# Design review: a nanobody against thioredoxin domain-containing protein 17

An aspartate sits in a loop at this site on thioredoxin domain-containing protein 17 from Digenea. The site also takes in a helical stretch rich in acidic residues and strands bearing phenylalanine and methionine.

Target sequence: MCFVHRTMPAEQKFVESIDDLLSTAKAALQKNHHAFVFFSGSTDLKTGDSWCLTCQKAEPVLEDCLKFSKDGDVFMMIEVGTESEWKSPDNKFRTHPVFQLKNIPTVVSLKLTGDDLSVVNRIESTNCHDKAALEKLLNA

Starting nanobody: QLQLVESGGGLVQAGGSMRLSCAASRNIEKLRVGWHRQAPGKQRELVAKIGLIFPYYADSVKGRFTISRDNTKNTVYLQMNSLKVEDTAVYYCAAFDYSIGETYWGQGTQVTVSS

In silico complex, binder last:
């Protein structure tokens, strides 16, 4: 078996729960790597696309910018709910003590201090189309 | 401007496996690609997609189906294991072009799972 090891961008993961998100982030951060999260409106099964057009437009820019991340980093995506679920003020991502989302799309970088996760950088809404902002965030 | 052609469908017994292929007429590296299905009397629904970030699966197929792509062959695959009668449907390959906001569809391939 031939294995080629070289500098690679962040591992991409779809996470289905906040618990999985947090454990995945901690695993990378405990190894002194970076953890990033993309919060997107949920996929509409009829269309195959997020109901959130701005989130859809952010996806290709994010993929292009993953080249600025490092081997061992993790880049996660999590869906925040249907449009009606997202618009609820009780949405668990809006009320979460770490994330406290106000807008989607949102991309964050995380850090771990002791056992506590916190957001280091946050990019929201149409700024998630901004290549320079994403490059700065991912090249942490 | 993008043509998608599915193949690999047919008849299979419940519990069996089948692999669908979708040949694209041009490079698909920067597209989100996926599989949808339409069962008789139902609306077309997403089965799986693999985009610029990661694969996504509908709850009904998680753990049984695997989407993959070979960009050098401009081909998308759907490996279907542990097939159930309710997986019976026409399966459509789809590709979404982010730059123009358009979705391209294949003609579909029939998958029939017999009990």
């Amino acid at each position: 078996m031939c294995f080629v090891h070289r500098t690679m961008p962040a591992e991409q993961k779809f996470v289905e729960s906040i618990d999985d998100l947090l454990s995945t982030a901690k695993a990378a951060l405990q190894k002194n790597h970076h953890a990033f999260v993309f919060f997107s409106g949920s996929t509409d099964l009829k269309t195959g696309d997020s109901w959130c057009l701005t989130c859809q437009k952010a996806e290709p820019v994010l993929e292009d910018c993953l080249k600025f991340s490092k081997d061992g980093d993790v880049f996660m995506m999590i869906e925040v709910g249907t449009e009606s679920e997202w618009k609820s003020p009780d949405n668990k991502f809006r009320t979460h003590p770490v994330f406290q989302l106000k807008n989607i799309p949102t991309v964050v970088s995380l850090k771990l201090t002791g056992d506590d996760l916190s957001v280091v950088n946050r990019i929201e809404s149409t700024n998630c189309h901004d290549k320079a902002a994403l490059e700065k965030l991912l090249n942490a | 401007q993008l043509q998608l052609v599915e193949s690999g469908g047919g008849l299979v017994q419940a519990g069996g496996s089948m692999r669908l292929s979708c040949a694209a007429s041009r490079n698909i590296e920067k597209l989100r690609v996926g599989w949808h299905r339409q069962a008789p009397g139902k609306q077309r629904e997403l089965v799986a997609k693999i985009g610029l970030i990661f694969p996504y699966y509908a709850d009904s197929v998680k753990g049984r189906f695997t989407i993959s792509r070979d960009n050098t062959k401009n081909t998308v695959y759907l490996q279907m294991n542990s097939l159930k009668v309710e997986d019976t449907a026409v399966y459509y390959c789809a590709a979404f072009d982010y730059s123009i906001g358009e979705t391209y569809w294949g003609q579909g391939t029939q998958v029939t799972v017999s009990s």

All structures and effects on binding here are computed, not measured. Numbering is sequential along each chain rather than by an antibody scheme. Every mutation is in the binder, and each step starts from the best design so far. The starting design has no reliably predicted binding position.

Step 1. Relative to the starting design, Leu52Met with Ile53Gly is predicted to bind about the same. Making one CDR2 side chain more flexible and removing its neighbour leaves the nanobody's position uncertain, with no contacts to interpret. Neither mutation is kept.

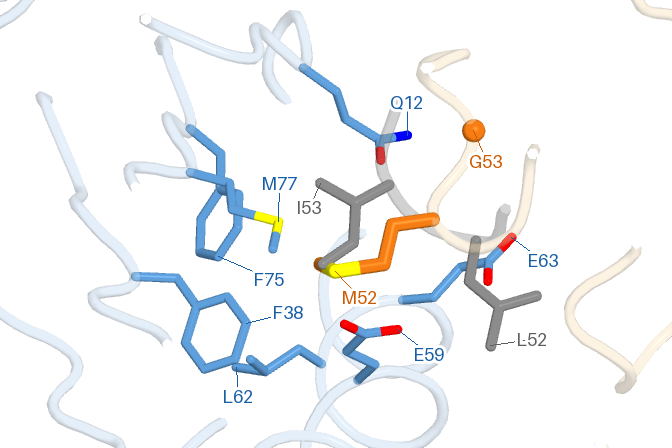
Leu52Met and Ile53Gly near target Phe38, Glu59 and Glu63, with old side chains gray, new ones orange and target residues blue. The close-ups each come from a single predicted structure, whose polar contacts are dashed; only those that persist from model to model count as bonds in the text.

Step 2. Under Leu52Ile and Tyr56Arg, predicted affinity holds steady. Adding a positive charge to CDR2 in this combination yields no dependable placement, and the starting design stays.

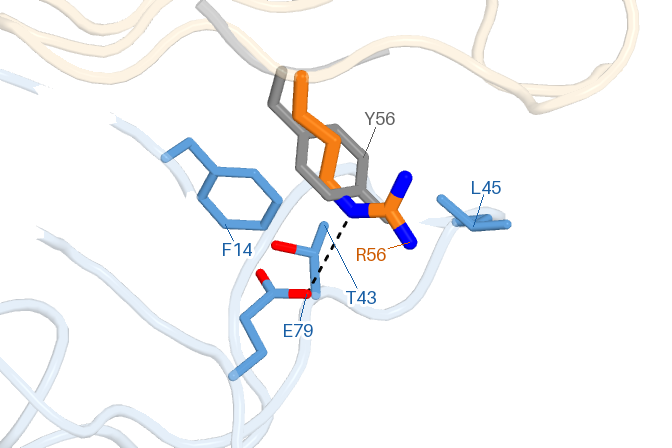
Tyr56Arg near target Phe14, Thr43, Leu45 and Glu79.

Step 3. As far as modelled binding goes, Phe96Arg with Ser99Glu is highly beneficial. The nanobody now takes a defined position. In CDR3, Arg96 packs against target Asp49, forms a salt bridge with it and hydrogen-bonds to target Gln56, while Glu99 makes no consistent contact. Charge pairing that phenylalanine cannot offer is a plausible explanation, although the mutations are not tested separately. Both are carried forward.

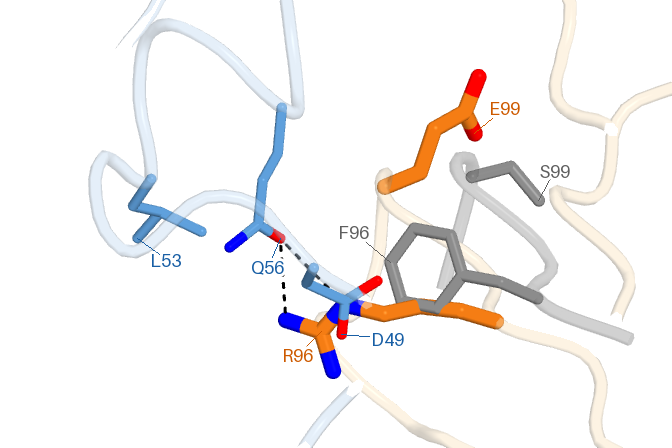
Phe96Arg and Ser99Glu with target Asp49, Leu53 and Gln56.

Step 4. The Tyr56Ser, Tyr98Leu variant is predicted to be a much weaker binder than the best design so far. Beforehand, binder Tyr56 rests on target Phe14 and Thr43, while binder Tyr98 hydrogen-bonds to target Asp49 and lies against Gln56 and Pro60. The variant has no reliable placement, perhaps because two broad rings and that hydrogen bond are gone. It is dropped.

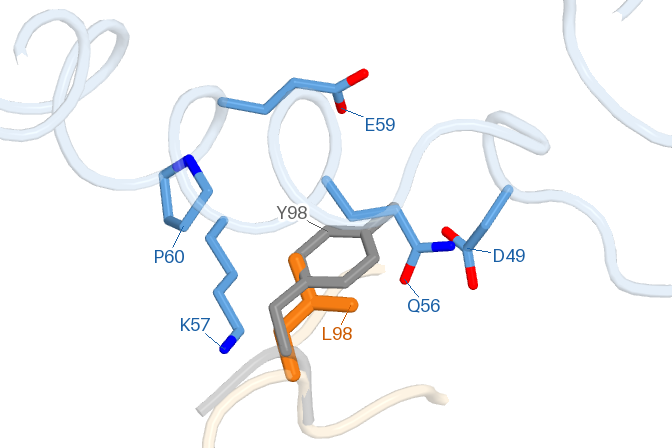
Tyr98Leu with target Asp49, Gln56 and Pro60.

Step 5. Relative to the best design so far, Ile50Leu with Tyr98Asn is expected to bind far worse. Binder Ile50 has no steady contact to lose, whereas asparagine is probably too short to span target Asp49 and Pro60 as Tyr98 does. An indirect effect of Leu50 remains possible. The placement again becomes uncertain, and both are discarded.

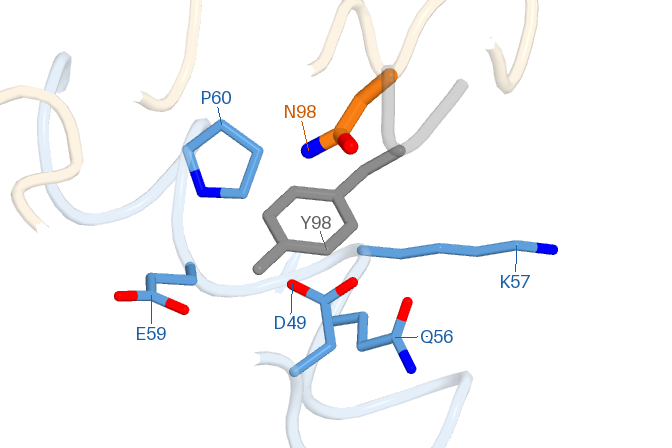
Tyr98Asn with target Asp49, Gln56 and Pro60.

Step 6. Under Lys30Arg and Phe54Tyr, computed affinity goes up. In CDR1, Arg30 forms a salt bridge with target Asp64 where lysine makes no lasting contact, possibly through arginine's longer reach. The binder's ring at 54 shifts from target Gln12, Phe75 and Met77 to Lys13 and Phe14. Binder Ile53 trades target Glu63 for Phe75, and binder Tyr98 gains packing, so the benefit may be spread out. Both mutations are kept.

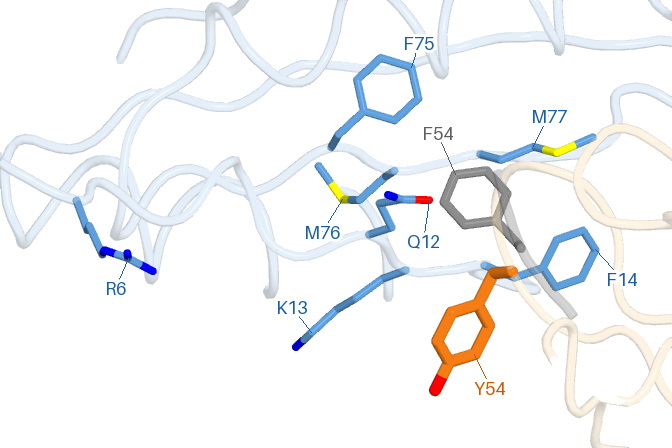
Phe54Tyr with target Gln12, Lys13, Phe14, Phe75 and Met77.

Step 7. For predicted binding, Arg30Pro with Arg32Phe is strongly detrimental. It removes the salt bridges from binder Arg30 to target Asp64 and from binder Arg32 to target Asp49, along with Arg32's hydrogen bond to the target Thr47 backbone. Neither replacement can pair with an acid, and proline may also distort CDR1. No clear binding position remains, and the pair is rejected.

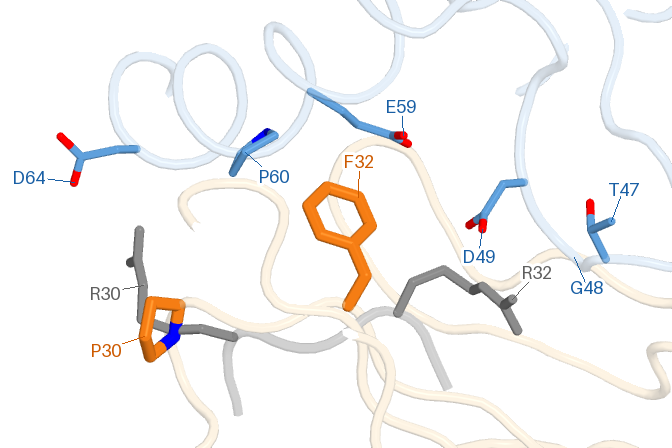
Arg30Pro and Arg32Phe with target Thr47, Asp49 and Asp64.

Step 8. The Pro55Ile variant is modelled as a stronger binder than the best design so far. Both residues only graze target Phe14, so direct contact does not explain the gain. Elsewhere, binder Arg30 adds a salt bridge to target Glu63, binder Ile53 packs against that same glutamate, and the binder's Leu52 backbone hydrogen-bonds to target Glu59. Removing proline's constraint may let CDR2 settle against the helix. Ile55 is carried forward.

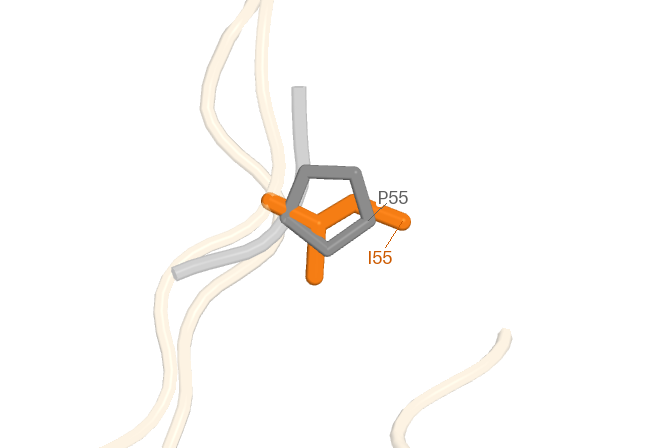
Pro55Ile, with no target residue close enough to be drawn.

Step 9. Relative to the best design so far, the combination of Lys49Arg, Tyr56Met and Arg96Gln is predicted to bind far worse. Gln96 keeps the hydrogen bond to target Gln56 but loses the salt bridge to Asp49, and binder Arg32 leaves that aspartate for target Glu59. Binder Arg49 still bonds to target Thr43, while Met56 moves to target Phe14. Leaving the aspartate without either arginine may be the main cost. None is kept.

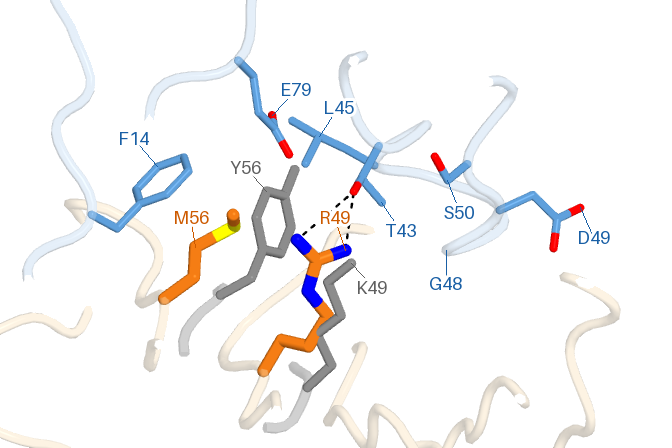
Lys49Arg and Tyr56Met with target Phe14, Thr43, Leu45 and Gly48.

Step 10. Under Tyr56Phe, Arg96Pro and Tyr98His, expected affinity falls sharply. Phe56 preserves the packing against target Thr43 and Leu45. Pro96, however, only brushes target Thr47 and Asp49, and His98 bonds to target Asp49 and Gln56 without covering Glu59 and Pro60. The lost charge and smaller ring in CDR3 are the likelier causes. All three are dropped.

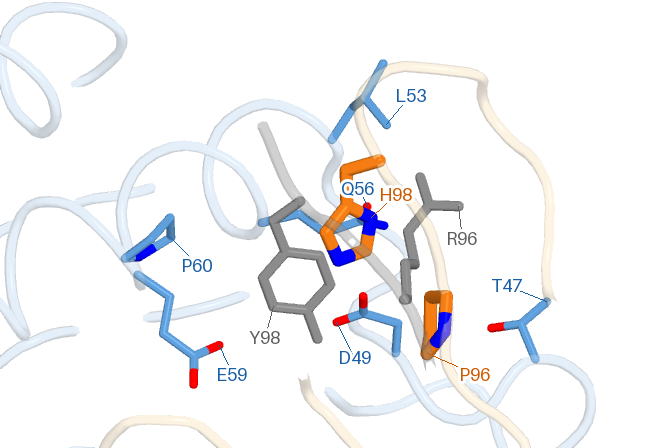
Arg96Pro and Tyr98His with target Asp49, Gln56, Glu59 and Pro60.

Step 11. As far as computed binding goes, Leu52Ile, Ile53Lys and Arg96Lys together are very detrimental. Binder Ile53 sits in a largely hydrophobic patch that includes target Phe38, Leu62, Phe75 and Met77. Lys53 touches only target Gln12, presumably because burying its charge is costly. Ile52 loses most of leucine's contact with the helix, and although Lys96 still pairs with target Asp49, it misses Gln56. The set is discarded.

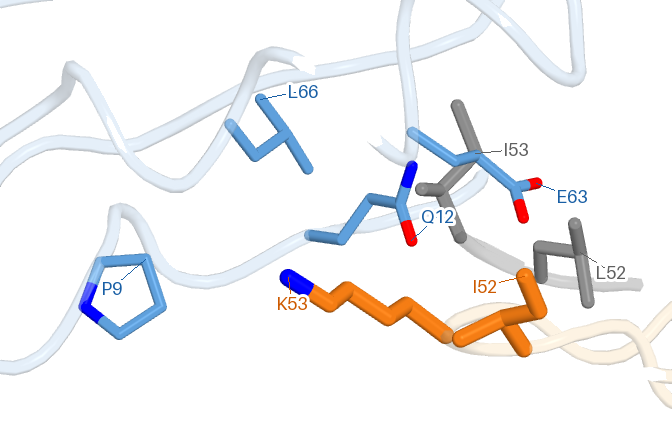
Leu52Ile and Ile53Lys near target Gln12, Glu63 and Leu66, with the old binder laid onto the new pose.

Step 12. The Lys49Tyr, Ile53Tyr variant is predicted to be far weaker than the best design so far. It gives up binder Lys49's hydrogen bonds to target Thr43 and the Gly48 backbone, and Tyr53 may be too bulky for the hydrophobic patch. With no trustworthy placement, the cause stays uncertain. Neither is kept.

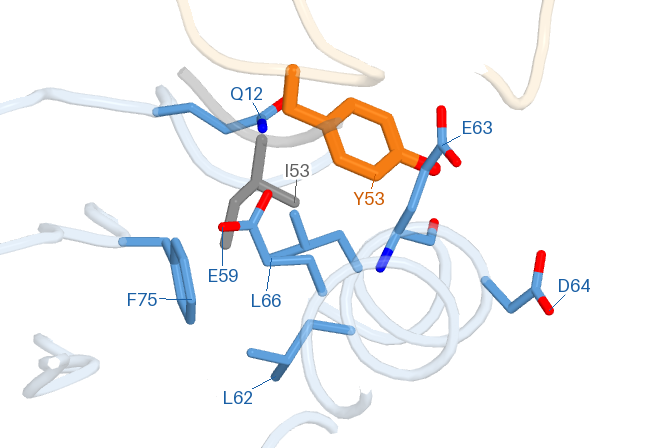
Ile53Tyr laid onto the earlier design's pose, near target Leu62, Glu63 and Phe75.

Step 13. Relative to the best design so far, Arg32Tyr with Arg96Thr is expected to bind much worse. Both salt-bridge partners of target Asp49 become neutral, and the nanobody loses its defined position. This fits a need for positive charge beside that loop, and both arginines stay.

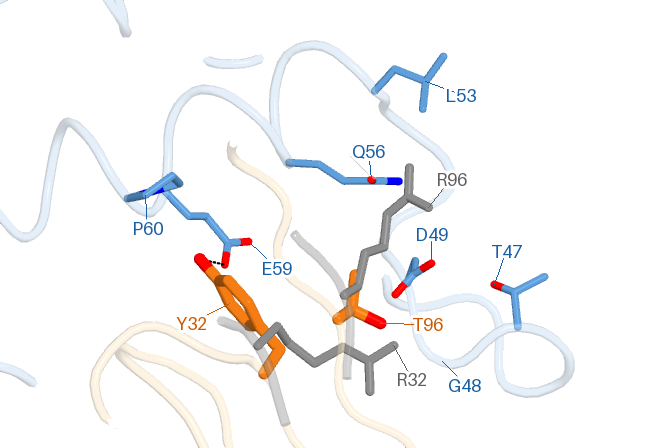
Arg32Tyr and Arg96Thr with target Thr47, Asp49 and Gln56.

Step 14. Under Val33Ala, Ile53Leu and Tyr56Leu, predicted affinity rises. Leu53 occupies much the same patch as isoleucine, apart from target Phe75, and retains its backbone hydrogen bond to target Gln12. Leu56 packs against target Phe14 instead of Thr43 and Leu45, and binder Tyr54 gains packing and a hydrogen bond with target Glu79. Ala33 makes no steady contact. A better fit along the strands may outweigh two hydrogen bonds lost elsewhere, but no single mutation can be credited. All three are carried forward.

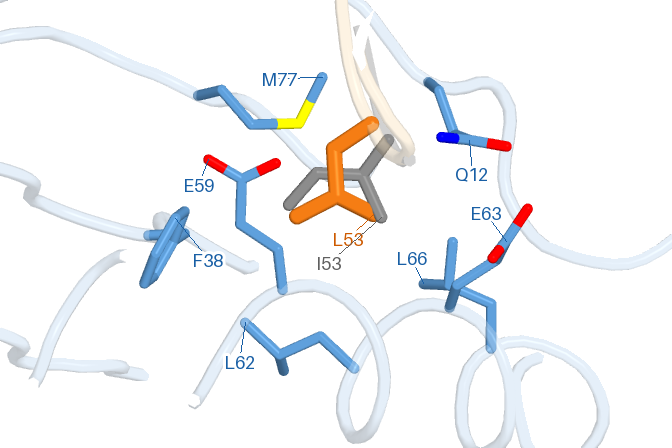
Ile53Leu with target Gln12, Phe38, Leu62 and Met77.

Step 15. For modelled binding, Tyr54Arg with Leu56Lys is detrimental. Both new side chains form salt bridges with target Glu79, but Lys56 gives up leucine's contact with target Phe14, and binder His36 loses a hydrogen bond to the target Lys46 backbone. The new charge pairs may not repay those losses and the cost of shedding water. Both mutations are dropped.

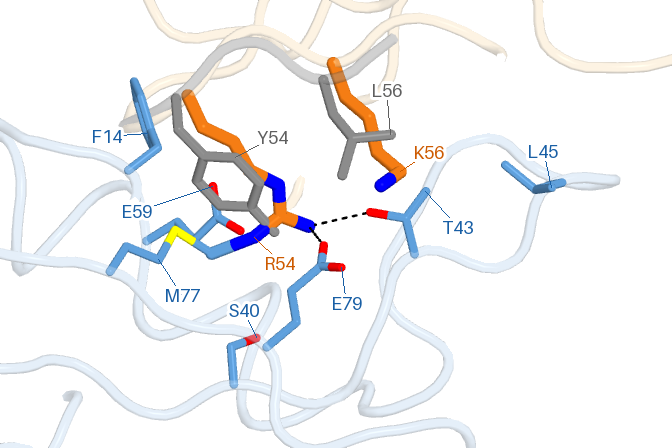
Tyr54Arg and Leu56Lys with target Phe14, Thr43, Met77 and Glu79.

Step 16. The Leu56Ile variant is about level with the best design so far in predicted binding. Either isomer rests on target Phe14, suggesting that this contact is insensitive to where the side chain branches. Leu56 stays.

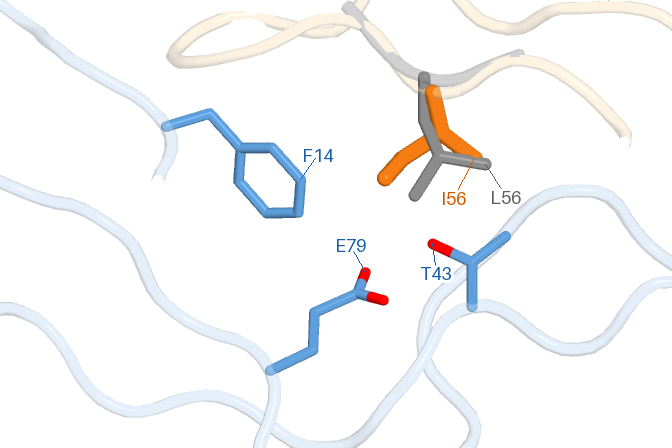
Leu56Ile with target Phe14, Thr43 and Glu79.

Step 17. Relative to the best design so far, Ile100Thr with Gly101Leu is predicted to bind about the same. Binder position 100 has no lasting contact either way. Leu101 reaches the target's Leu53, while binder Arg32 loses its packing against target Gly48, and these changes may offset each other. Neither mutation is adopted.

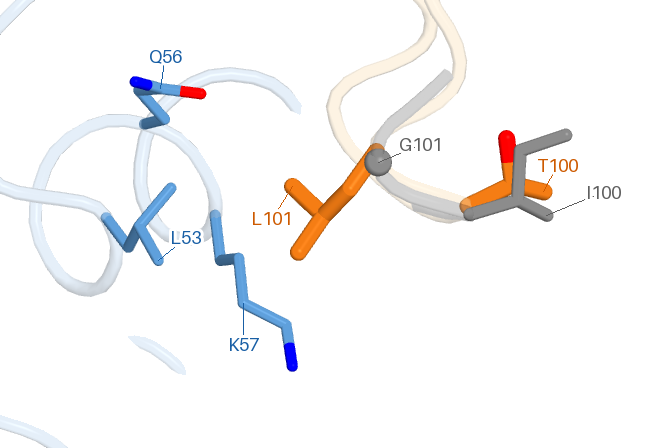
Ile100Thr and Gly101Leu with target Leu53, Gln56 and Lys57.

The best design overall comes from step 14 and is predicted to bind far better than the start, with a confidently modelled interface. It carries Lys30Arg, Val33Ala, Ile53Leu, Phe54Tyr, Pro55Ile, Tyr56Leu, Phe96Arg and Ser99Glu.

Final nanobody: QLQLVESGGGLVQAGGSMRLSCAASRNIERLRAGWHRQAPGKQRELVAKIGLLYILYADSVKGRFTISRDNTKNTVYLQMNSLKVEDTAVYYCAARDYEIGETYWGQGTQVTVSS

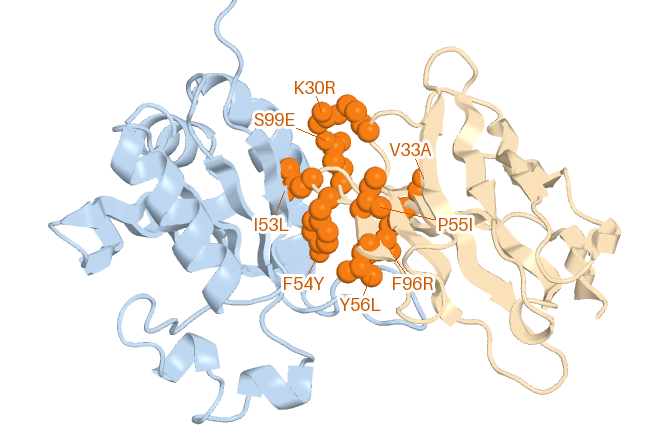
The final complex, with the target pale blue, the binder pale orange and side chains that differ from the start as orange spheres.

The predictions favor arginines at binder positions 32 and 96 around target Asp49, with binder Tyr98 linking that aspartate to the helix and binder Arg30 pairing with target Glu63 and Asp64. In CDR2, they favor Leu52 against the helix and a mid-sized aliphatic residue at 53 for target Phe38, Leu62 and Met77. Along the strands, they favor tyrosine at binder position 54, isoleucine over proline at 55, and leucine or isoleucine at 56 for target Phe14. Binder His36, Leu46 and Lys49 also hold the target's loop, and binder Lys62 pairs with target Glu16.

Since most mutations come in groups, the cautions are inferences. The predictions argue against replacing binder Arg32, Arg96 or Tyr98, putting a charge or a bulky ring at 53, or exchanging the residues at 54 and 56 for positive charges beside target Glu79.